# Changing a Minibinder One Step at a Time Against an Araceae Bet v I/Major Latex Protein Domain

The target is a Bet v I/Major latex protein domain-containing protein from Araceae.

Target sequence: MPIFTEEFTSKVAPSKLFQAGAVDSHNLIPKLMPEAVSSATLLVGDGGVGTVKLFKFTDVVPYDSLKERVELLDKENLEYTHSWIEGGLLGAKLQSATYNIKIHPGADGGSVIKITVDYQPKPGAELTEADINADKEESYGVFQAVEAYLLANPGVYAA

Starting minibinder sequence: DEEEIREEIYKLKKKVQKLLEKNGVDKDSSIYKFFADFDVDDIKDLAQLIAFKFLLKRFIYYFDNNDFDEFFRLRRRRRR

The predicted pose of the binder on its target:
């Protein structure tokens, strides 16, 4: 099943994006949309490789949870990989999905963000172009929300 | 830009409202009140505007690509 790569640019520094959007996502995402996300907790681990993050959603979201496992966390190279292992937007069709995020320096102290997604469908399931585009739009939306938050709150995740 | 995002949210909100009504969702339900009764101009935080836009897009995706009853049936099974 397909592997997709997306690339974004941002004025936010690489280390801030990495810390906020990848490492600390379970603390930040519930703050960004408390009406949709009721909680995010660590079921296993302390945030490093092997950690399982559980996001629980409110009744306005048509699915109730998402489990993510941290597969790779490289603070020196700003590379983070996590897998959706249960639930989420495409949970009915996917056995898993793996998201690799790598952040590089961009223009004027900003960043270039590369996201690569590898889907593992359930036996007999088929991902349509619409399914993949919805997932891509959701990833971009999360990035935009994190970016907007960091630009509005320049003191958070500093250094 | 923020004004473009607000305009997009307005259009998406109308689309979600129509989808809920077409599928017989009770106007007194929490889902209808949440999607139909908010005023986009009351949302001041750009990060929250962006997050809400993608919540609306996610909801439209599920209605357009899956049966409304199918989504709630799957949700009920996982919660029980």
């Amino acid at each position: 099943m397909p592997i997709f790569t997306e690339e974004f640019t941002s004025k936010v520094a690489p280390s801030k994006l990495f810390q906020a959007g990848a490492v600390d996502s379970h603390n930040l995402i519930p703050k960004l949309m408390p009406e949709a996300v009721s909680s995010a907790t660590l079921l296993v681990g302390d945030g490093g490789v092997g950690t399982v993050k559980l996001f629980k959603f409110t009744d306005v979201v048509p699915y109730d949870s998402l489990k993510e496992r941290v597969e790779l966390l490289d603070k020196e190279n700003l590379e983070y990989t996590h897998s959706w292992i249960e639930g989420g937007l495409l949970g009915a069709k996917l056995q898993s999905a793996t998201y690799n995020i790598k952040i590089h320096p961009g223009a004027d102290g900003g960043s270039v963000i590369k996201i690569t997604v590898d889907y593992q469908p359930k036996p007999g399931a088929e991902l349509t172009e619409a399914d993949i585009n919805a997932d891509k739009e959701e990833s971009y939306g999360v990035f935009q929300a994190v970016e907007a938050y960091l630009l509005a709150n320049p003191g958070v995740y500093a250094a | 830009d923020e004004e473009e995002i607000r305009e997009e949210i307005y259009k998406l909100k109308k689309k979600v409202q129509k989808l809920l009504e077409k599928n017989g969702v009770d106007k007194d339900s929490s889902i209808y009140k949440f999607f139909a009764d908010f005023d986009v101009d009351d949302i001041k935080d750009l990060a929250q505007l962006i997050a809400f836009k993608f919540l609306l897009k996610r909801f439209i995706y599920y209605f357009d690509n899956n049966d409304f009853d199918e989504f709630f049936r799957l949700r009920r099974r996982r919660r029980r």

All structures and effects described here were computed with a structural model, not measured; the effects are likely, but no experiment has verified them.

## Arginine in place of Lys57

The first mutant carried arginine in place of Lys57, on the binder's third helix. By the score it was level with the starting design, which stayed the running best. Lys57 had only grazed the target's Glu137, whereas Arg57 formed a salt bridge with it. Nearby, the binder's Leu55 gained contact with the target's Val60, and its Tyr61 exchanged contact with Asp131 for contact with Ala130. Both side chains are positively charged, which may be why so little changed in the prediction.

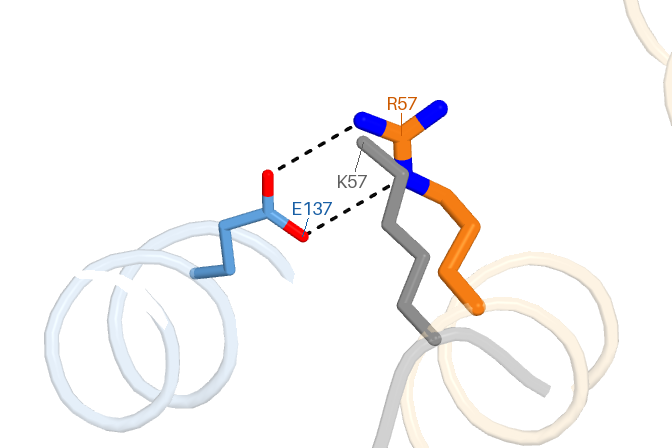
Arginine in place of Lys57, with the old side chain in gray, the new one in orange and the target's Glu137 in blue. The close-ups each come from a single predicted structure, whose polar contacts are dashed; a bond that most other predictions lack is treated as absent in the text.

## Tyrosine in place of Phe34, glycine in place of Lys53

This mutant combined tyrosine in place of Phe34, on helix 2, with glycine in place of Lys53, on helix 3. It was inferior by the score, and neither mutation was kept. Phe34 had rested against the target's Glu35 and Val60, while Lys53 had no lasting contact with the target. The model did not place the mutant reliably, so its new contacts cannot be read. Tyrosine adds a polar group and glycine tends to loosen a helix; either could have contributed, and the pair does not show which did.

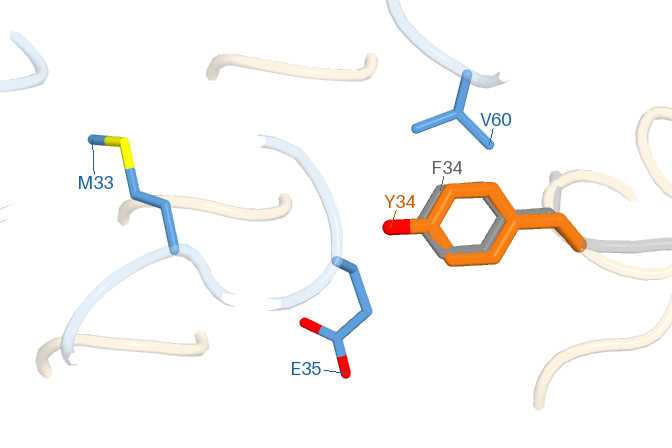
Tyrosine in place of Phe34, near the target's Met33, Glu35 and Val60.

## Lysine in place of Phe54

Here lysine took the place of Phe54 on helix 3. The mutation was predicted to be strongly deleterious and was dropped. Phe54 had lain against Glu137 and Gly141 on a target helix. Lysine could in principle have paired with the acidic Glu137, but the model gave no dependable placement that showed it doing so. A likely reason for the drop is that a charged side chain suits this contact surface poorly.

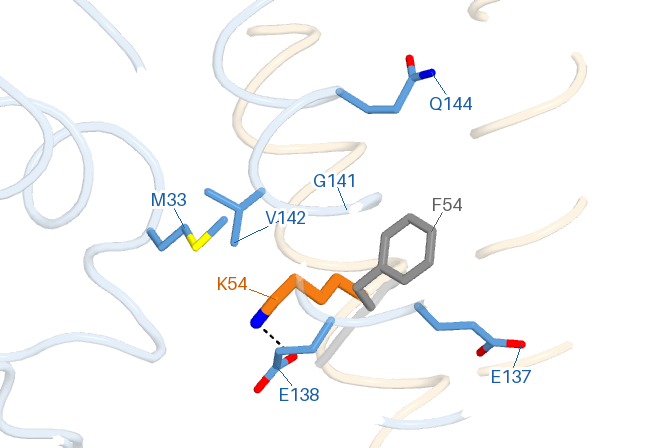
Lysine in place of Phe54, with the target's Met33, Glu137, Glu138, Gly141, Val142 and Gln144.

## Tryptophan in place of Gln48 and of Ile50

Two tryptophans entered helix 3 together, replacing Gln48 and Ile50. Predicted binding was reduced, and the running best was unchanged. Gln48 had made light contact with the target's Leu32 and Pro34; Ile50 had sat against Gln144 and Ala145. With the mutant's pose uncertain, the fate of those contacts is unknown. Tryptophan is much larger than either original residue, so crowding is a plausible cause, though the two mutations cannot be judged separately.

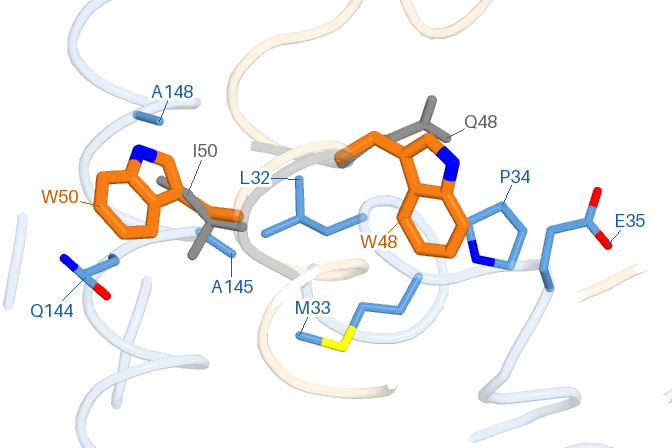
Tryptophan in place of Gln48 and Ile50, near the target's Leu32, Met33, Pro34, Glu35, Gln144, Ala145 and Ala148.

## Arginine in place of Ile50, aspartate in place of Arg75

This mutant had arginine in place of Ile50, on helix 3, and aspartate in place of Arg75, on helix 4. It scored far below the running best, so both were discarded. Ile50 had touched the target's Gln144 and Ala145. Arg75 had lain against Asp59 and hydrogen-bonded to the target's backbone at Val61. No trustworthy pose emerged for the replacements. Aspartate puts a negative charge where the target already has one, which probably hurt, but the share of each mutation remains unknown.

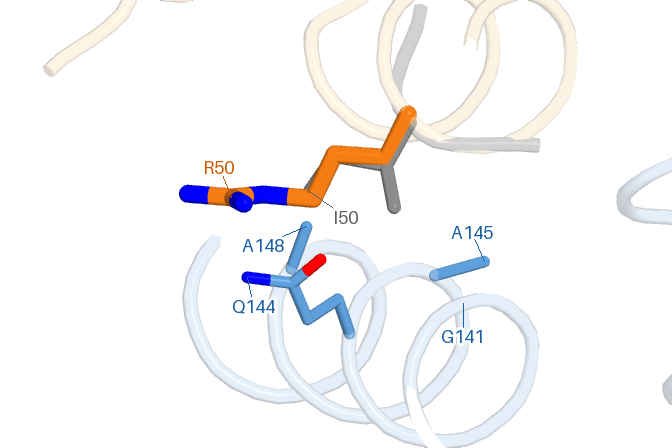
Arginine in place of Ile50, near the target's Gly141, Gln144, Ala145 and Ala148.

## Tryptophan in place of Phe35

Tryptophan replaced Phe35 on helix 2. The mutation was predicted to be neutral, and the running best stayed as it was. Before and after, residue 35 rested against the target's Val60. Elsewhere, the binder's Gln48 gained contact with Pro34, while Tyr61 gained contact with Ala130 and a hydrogen bond to the backbone of Asp131 but lost Leu89. One large aromatic side chain had replaced another, which fits the small effect.

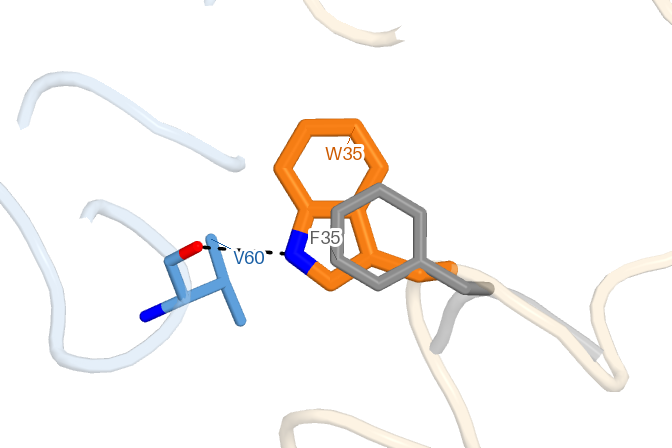
Tryptophan in place of Phe35, beside the target's Val60.

## Alanine in place of Leu55, tyrosine in place of Phe59

Alanine replaced Leu55 and tyrosine replaced Phe59, both on helix 3. Predicted binding was essentially unchanged, and neither mutation was carried forward. Leu55 had touched the target's Ala36; the smaller Ala55 had no lasting contact. Phe59 had only brushed Val60 and Pro62, whereas Tyr59 rested against Val60, Val61 and Pro62 and hydrogen-bonded to the backbone of Val60. The loss at one position may have offset the gain at the other, but the pair cannot confirm this.

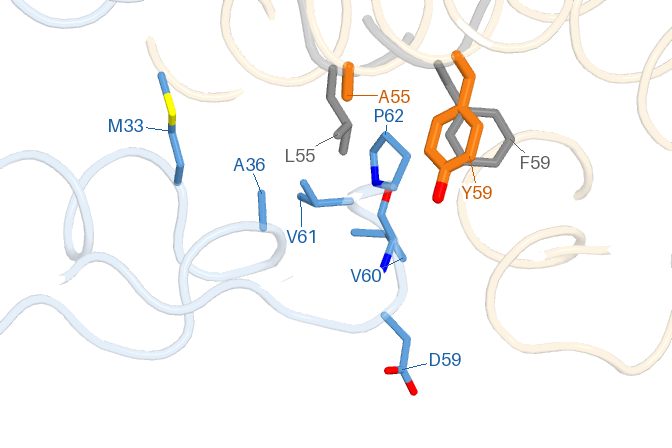
Alanine in place of Leu55 and tyrosine in place of Phe59, with the target's Met33, Ala36, Asp59, Val60, Val61 and Pro62.

## Valine in place of Ile31, lysine in place of Arg75

This mutant paired valine in place of Ile31, on helix 2, with lysine in place of Arg75, on helix 4. It was superior by the score, so both mutations were carried forward in a new running best. The shorter Val31 made only faint contact with the target's Val60, which Ile31 had touched more firmly. Lys75 kept the contact with Asp59 and the hydrogen bond to the backbone of Val61, then added one to the backbone of Thr58, contact with Pro62 and a salt bridge with Asp64. That added charge pairing may explain the gain, although the mutations were not tested apart.

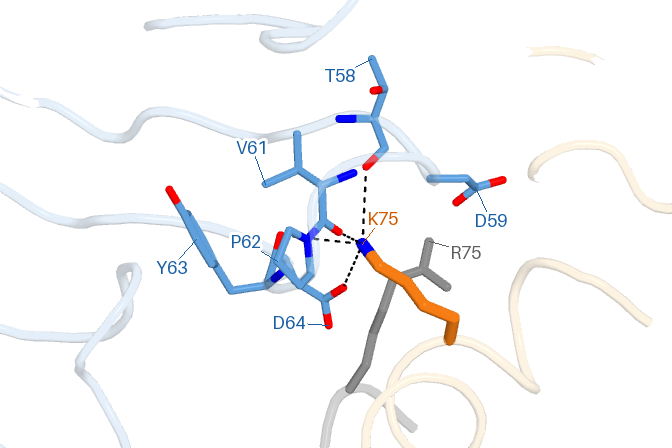
Lysine in place of Arg75, with the old binder laid onto the new pose and the target's Thr58, Asp59, Val61, Pro62, Tyr63 and Asp64 shown.

## Glutamine in place of Arg58, leucine in place of Tyr62

On helix 3, glutamine replaced Arg58 and leucine replaced Tyr62. The mutant scored below the running best, and both mutations were dropped. Arg58 had formed a salt bridge with the target's Glu138, hydrogen-bonded to Tyr63 and touched Leu89. Gln58 made only passing contacts, with Leu89, Ala134, Glu137 and Glu138. Leu62 kept Tyr62's contact with Pro62. Loss of the positive charge facing Glu138 is a reasonable suspect, but leucine's part was not isolated.

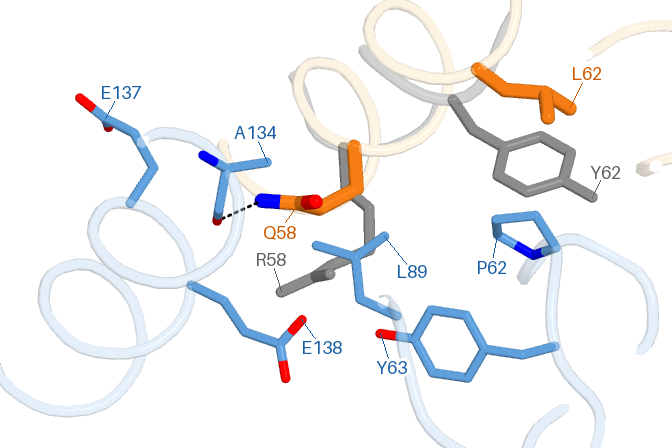
Glutamine in place of Arg58 and leucine in place of Tyr62, near the target's Pro62, Tyr63, Leu89, Ala134, Glu137 and Glu138.

## Phenylalanine in place of Leu55

Phenylalanine replaced Leu55 on helix 3. The mutation was predicted to be beneficial and joined Val31 and Lys75 in the running best. Residue 55 touched the target's Ala36 and Val60 both before and after. Around it, the binder's Ala51 gained contact with Leu32, and Phe54 gained Tyr140 and Gln144, while Arg58 lost Tyr63 and Arg78 lost Asp64. The larger nonpolar side chain may simply have covered more of this nonpolar patch.

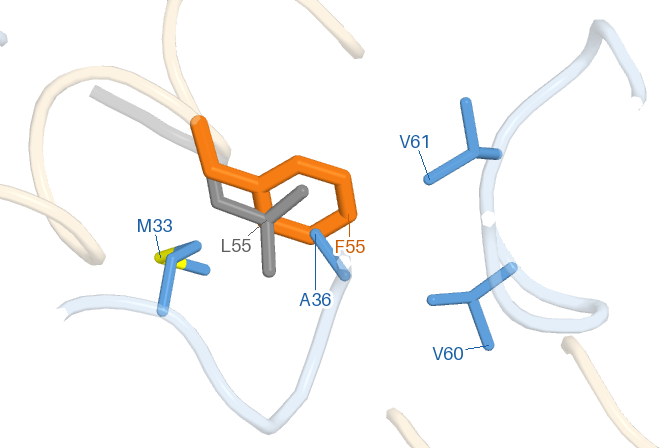
Phenylalanine in place of Leu55, near the target's Met33, Ala36, Val60 and Val61.

## Methionine in place of Ala47, leucine in place of Ala51

Two alanines on helix 3 were enlarged: methionine replaced Ala47 and leucine replaced Ala51. Predicted binding was greatly reduced, and the running best stood. Ala47 had touched the target's Ala148 and Tyr149; Met47 reached Leu32, Ala145 and Tyr149. Leu51 kept Ala51's contacts with Leu32 and Met33 and added Ala145. More contacts at these positions thus came with a much poorer score. Meanwhile, the binder's Gln48 lost its contact with Leu32 and its hydrogen bond to the backbone of Lys31. Crowding by the larger side chains is a possible cause, with the blame undivided between them.

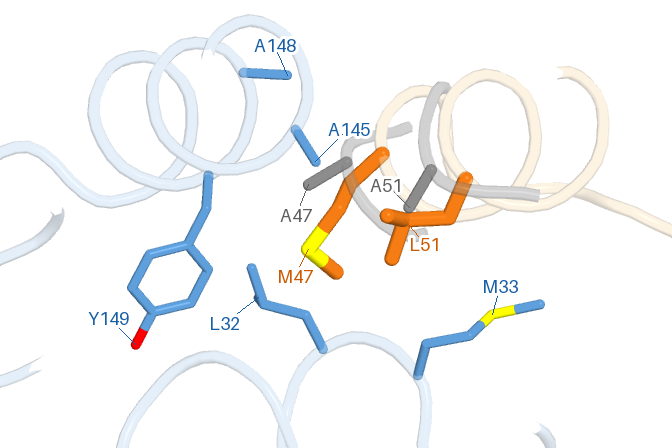
Methionine in place of Ala47 and leucine in place of Ala51, near the target's Leu32, Met33, Ala145, Ala148 and Tyr149.

## Valine in place of Ala47

Valine alone replaced Ala47. This mutant, too, was far inferior by the score and was rejected. Val47 kept contact with the target's Ala148 and Tyr149 and gained Leu32. Again the binder's Gln48 lost both its contact with Leu32 and its hydrogen bond to the backbone of Lys31, and Ala51 lost Leu32. As a single mutation, it suggests that even a modest increase in size at position 47 is costly here.

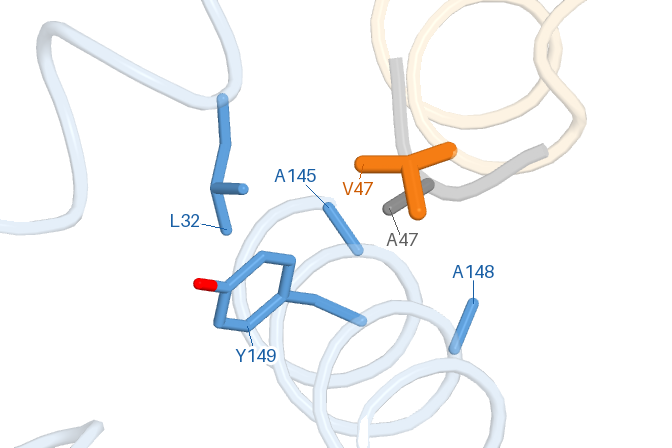
Valine in place of Ala47, with the target's Leu32, Ala145, Ala148 and Tyr149.

## Asparagine in place of Phe54

Asparagine replaced Phe54 on helix 3. It was predicted to be deleterious, and Phe54 was retained. Phe54 had lain against the target's Glu137, Tyr140, Gly141 and Gln144. Asn54 touched only Gly141, though it also gained a hydrogen bond to that residue's backbone. The new bond evidently did not rescue the score, perhaps because a polar side chain is a poor match for this position.

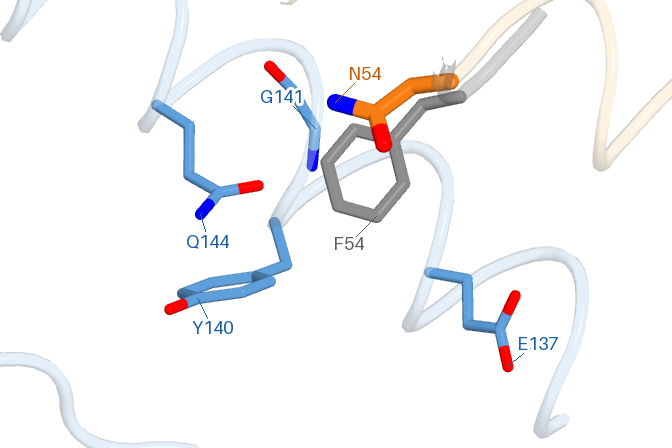
Asparagine in place of Phe54, near the target's Glu137, Tyr140, Gly141 and Gln144.

## Valine in place of Phe55, tyrosine in place of Lys75

Valine replaced Phe55 on helix 3, and tyrosine replaced Lys75 on helix 4. The mutant scored far below the running best, which kept both original residues. Val55 held on to the target's Ala36 but lost Val60. Lys75 had hydrogen-bonded to the backbone of Asp59; Tyr75 merely lay against that residue. A smaller side chain at 55 and a missing positive charge at 75 are both plausible causes, and the pair leaves them entangled.

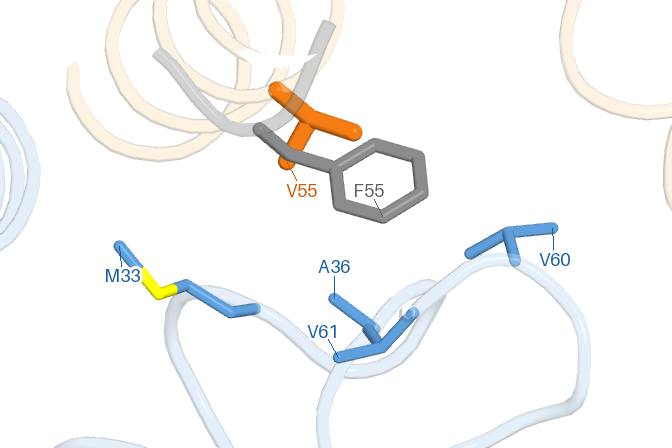
Valine in place of Phe55, near the target's Met33, Ala36, Val60 and Val61.

## Leucine in place of Ala47, tyrosine in place of Phe52

Helix 3 received leucine in place of Ala47 and tyrosine in place of Phe52. Predicted binding was much reduced, and neither mutation was kept. Ala47 had touched the target's Ala148 and Tyr149, and Phe52 had touched Glu35. No reliable pose was available to show what replaced those contacts. The added bulk at 47 may have been harmful, as with valine there, but tyrosine's effect cannot be separated from it.

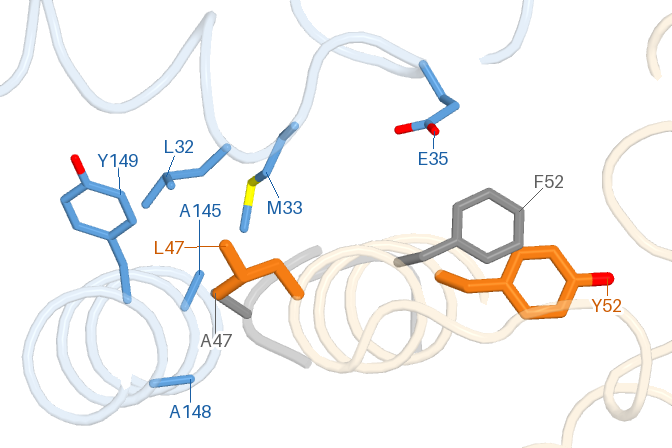
Leucine in place of Ala47 and tyrosine in place of Phe52, with the target's Leu32, Met33, Glu35, Ala145, Ala148 and Tyr149.

## Leucine in place of Phe52, isoleucine in place of Tyr61

Leucine replaced Phe52 and isoleucine replaced Tyr61, again on helix 3. The combination was predicted to be severely deleterious and went no further. Leu52 preserved the contact with the target's Glu35. Tyr61 had touched Ala130, Asp131 and Ala134 and hydrogen-bonded to Asp131; Ile61 retained only Ala134. Isoleucine's side chain cannot form hydrogen bonds, so the change at 61 is the likelier source of the loss, though this remains an inference from a pair.

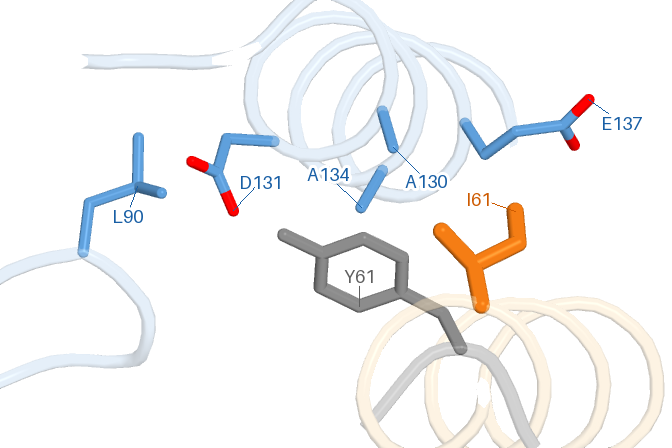
Isoleucine in place of Tyr61, near the target's Leu90, Ala130, Asp131, Ala134 and Glu137.

## Glycine in place of Tyr61, aspartate in place of Tyr62

Two neighboring tyrosines changed together: glycine replaced Tyr61 and aspartate replaced Tyr62. By the score the mutant was far inferior, and the running best held. Gly61 lost every lasting contact with the target, including the hydrogen bond to Asp131. Tyr62 had touched Pro62 and Tyr63 and hydrogen-bonded to the backbone of Leu89; Asp62 only skimmed Pro62. Two large aromatic side chains had gone at once, which probably accounts for much of the drop without ranking the two.

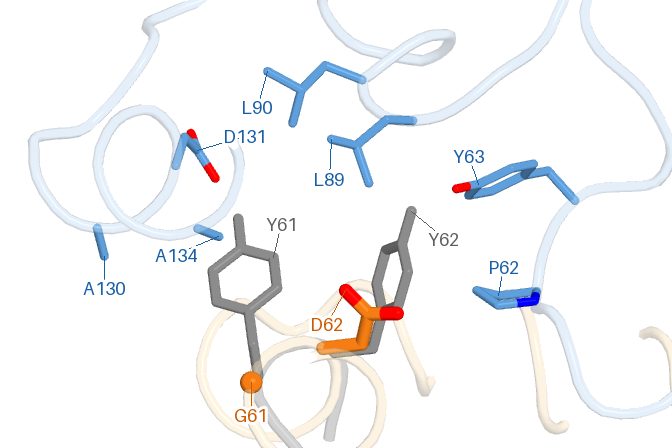
Glycine in place of Tyr61 and aspartate in place of Tyr62, near the target's Pro62, Tyr63, Leu89, Leu90, Ala130, Asp131 and Ala134.

## Phenylalanine in place of Tyr62

Phenylalanine alone replaced Tyr62. Predicted binding was unchanged, so the running best kept its tyrosine. Phe62 still touched the target's Pro62 but lost Tyr63 and the hydrogen bond to the backbone of Leu89. Elsewhere, the binder's Phe38 gained Glu35, Leu46 lost Ala148, and Lys75 lost its hydrogen bond to the backbone of Asp59. The aromatic ring, which both residues share, may matter more here than the hydroxyl.

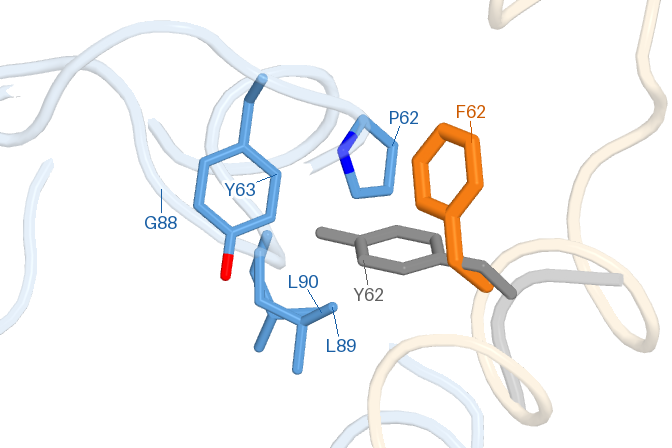
Phenylalanine in place of Tyr62, with the target's Pro62, Tyr63, Gly88, Leu89 and Leu90.

## Alanine in place of Phe54 and of Phe71

Alanine replaced both Phe54, on helix 3, and Phe71, on helix 4. The mutant scored above the running best and superseded it, carrying both mutations forward. Ala54 kept only Gly141 of Phe54's four target contacts. Phe71 had touched Val61 and Pro62; Ala71 just reached Pro62. Elsewhere, the binder's Ser30 gained Asp59, and Lys75 gained Pro62 while its hydrogen bond moved from the backbone of Asp59 to that of Thr58. These contacts do not clearly explain the improvement, and the two alanines were not separated.

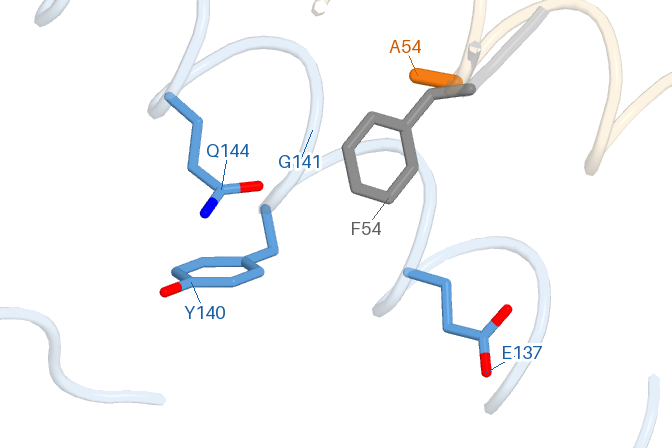
Alanine in place of Phe54, near the target's Glu137, Tyr140, Gly141 and Gln144.

## The final design

The overall best was this last mutant. It differed from the starting design by Val31, Ala54, Phe55, Ala71 and Lys75, and it scored far above it.

Final minibinder sequence: DEEEIREEIYKLKKKVQKLLEKNGVDKDSSVYKFFADFDVDDIKDLAQLIAFKAFLKRFIYYFDNNDFDEAFRLKRRRRR

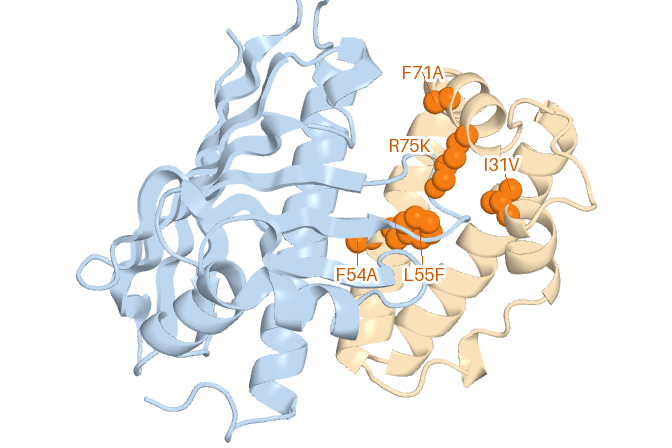
The whole final complex, with the target in pale blue, the binder in pale orange and the side chains that differ from the start as orange spheres.

## What this target wants from a binder

The predictions favor a third helix that carries most of the interface, supported by helices 2 and 4. Where that helix meets the target's own helices, position 47 should stay small: valine alone was strongly unfavorable, and methionine and leucine fared as badly in pairs. Position 54 is also best kept free of polar or charged side chains. Lysine and asparagine both failed there alone, whereas alanine appeared in an improved pair. At position 50, isoleucine is the safer choice, since tryptophan and arginine each appeared in a losing pair.

Near the target's Ala36 and Val60, position 55 favors phenylalanine, which beat leucine in a direct comparison. Position 61 favors tyrosine, which can touch Ala130 and Ala134 and hydrogen-bond to Asp131; both replacements lost heavily, though always with a partner mutation. Position 62 seems to need an aromatic ring more than a hydroxyl, because phenylalanine matched tyrosine.

Charge should complement the target's acidic residues. Arginine at 58 can pair with Glu138, and lysine at 75 can pair with Asp64 while hydrogen-bonding to the nearby loop backbone. Aspartate and tyrosine at 75 both belonged to heavily losing pairs, so the case for a positive charge there is suggestive, not isolated. Positions 35 and 57 appear more forgiving, at least toward tryptophan and arginine respectively.

The broader lesson is to avoid adding bulk or contacts for their own sake: larger residues at 47 gained neighbors yet scored much worse, while the two alanines gave up contacts and scored better. The predictions favor fit, matched charge and well-placed aromatic rings over a longer list of contacts.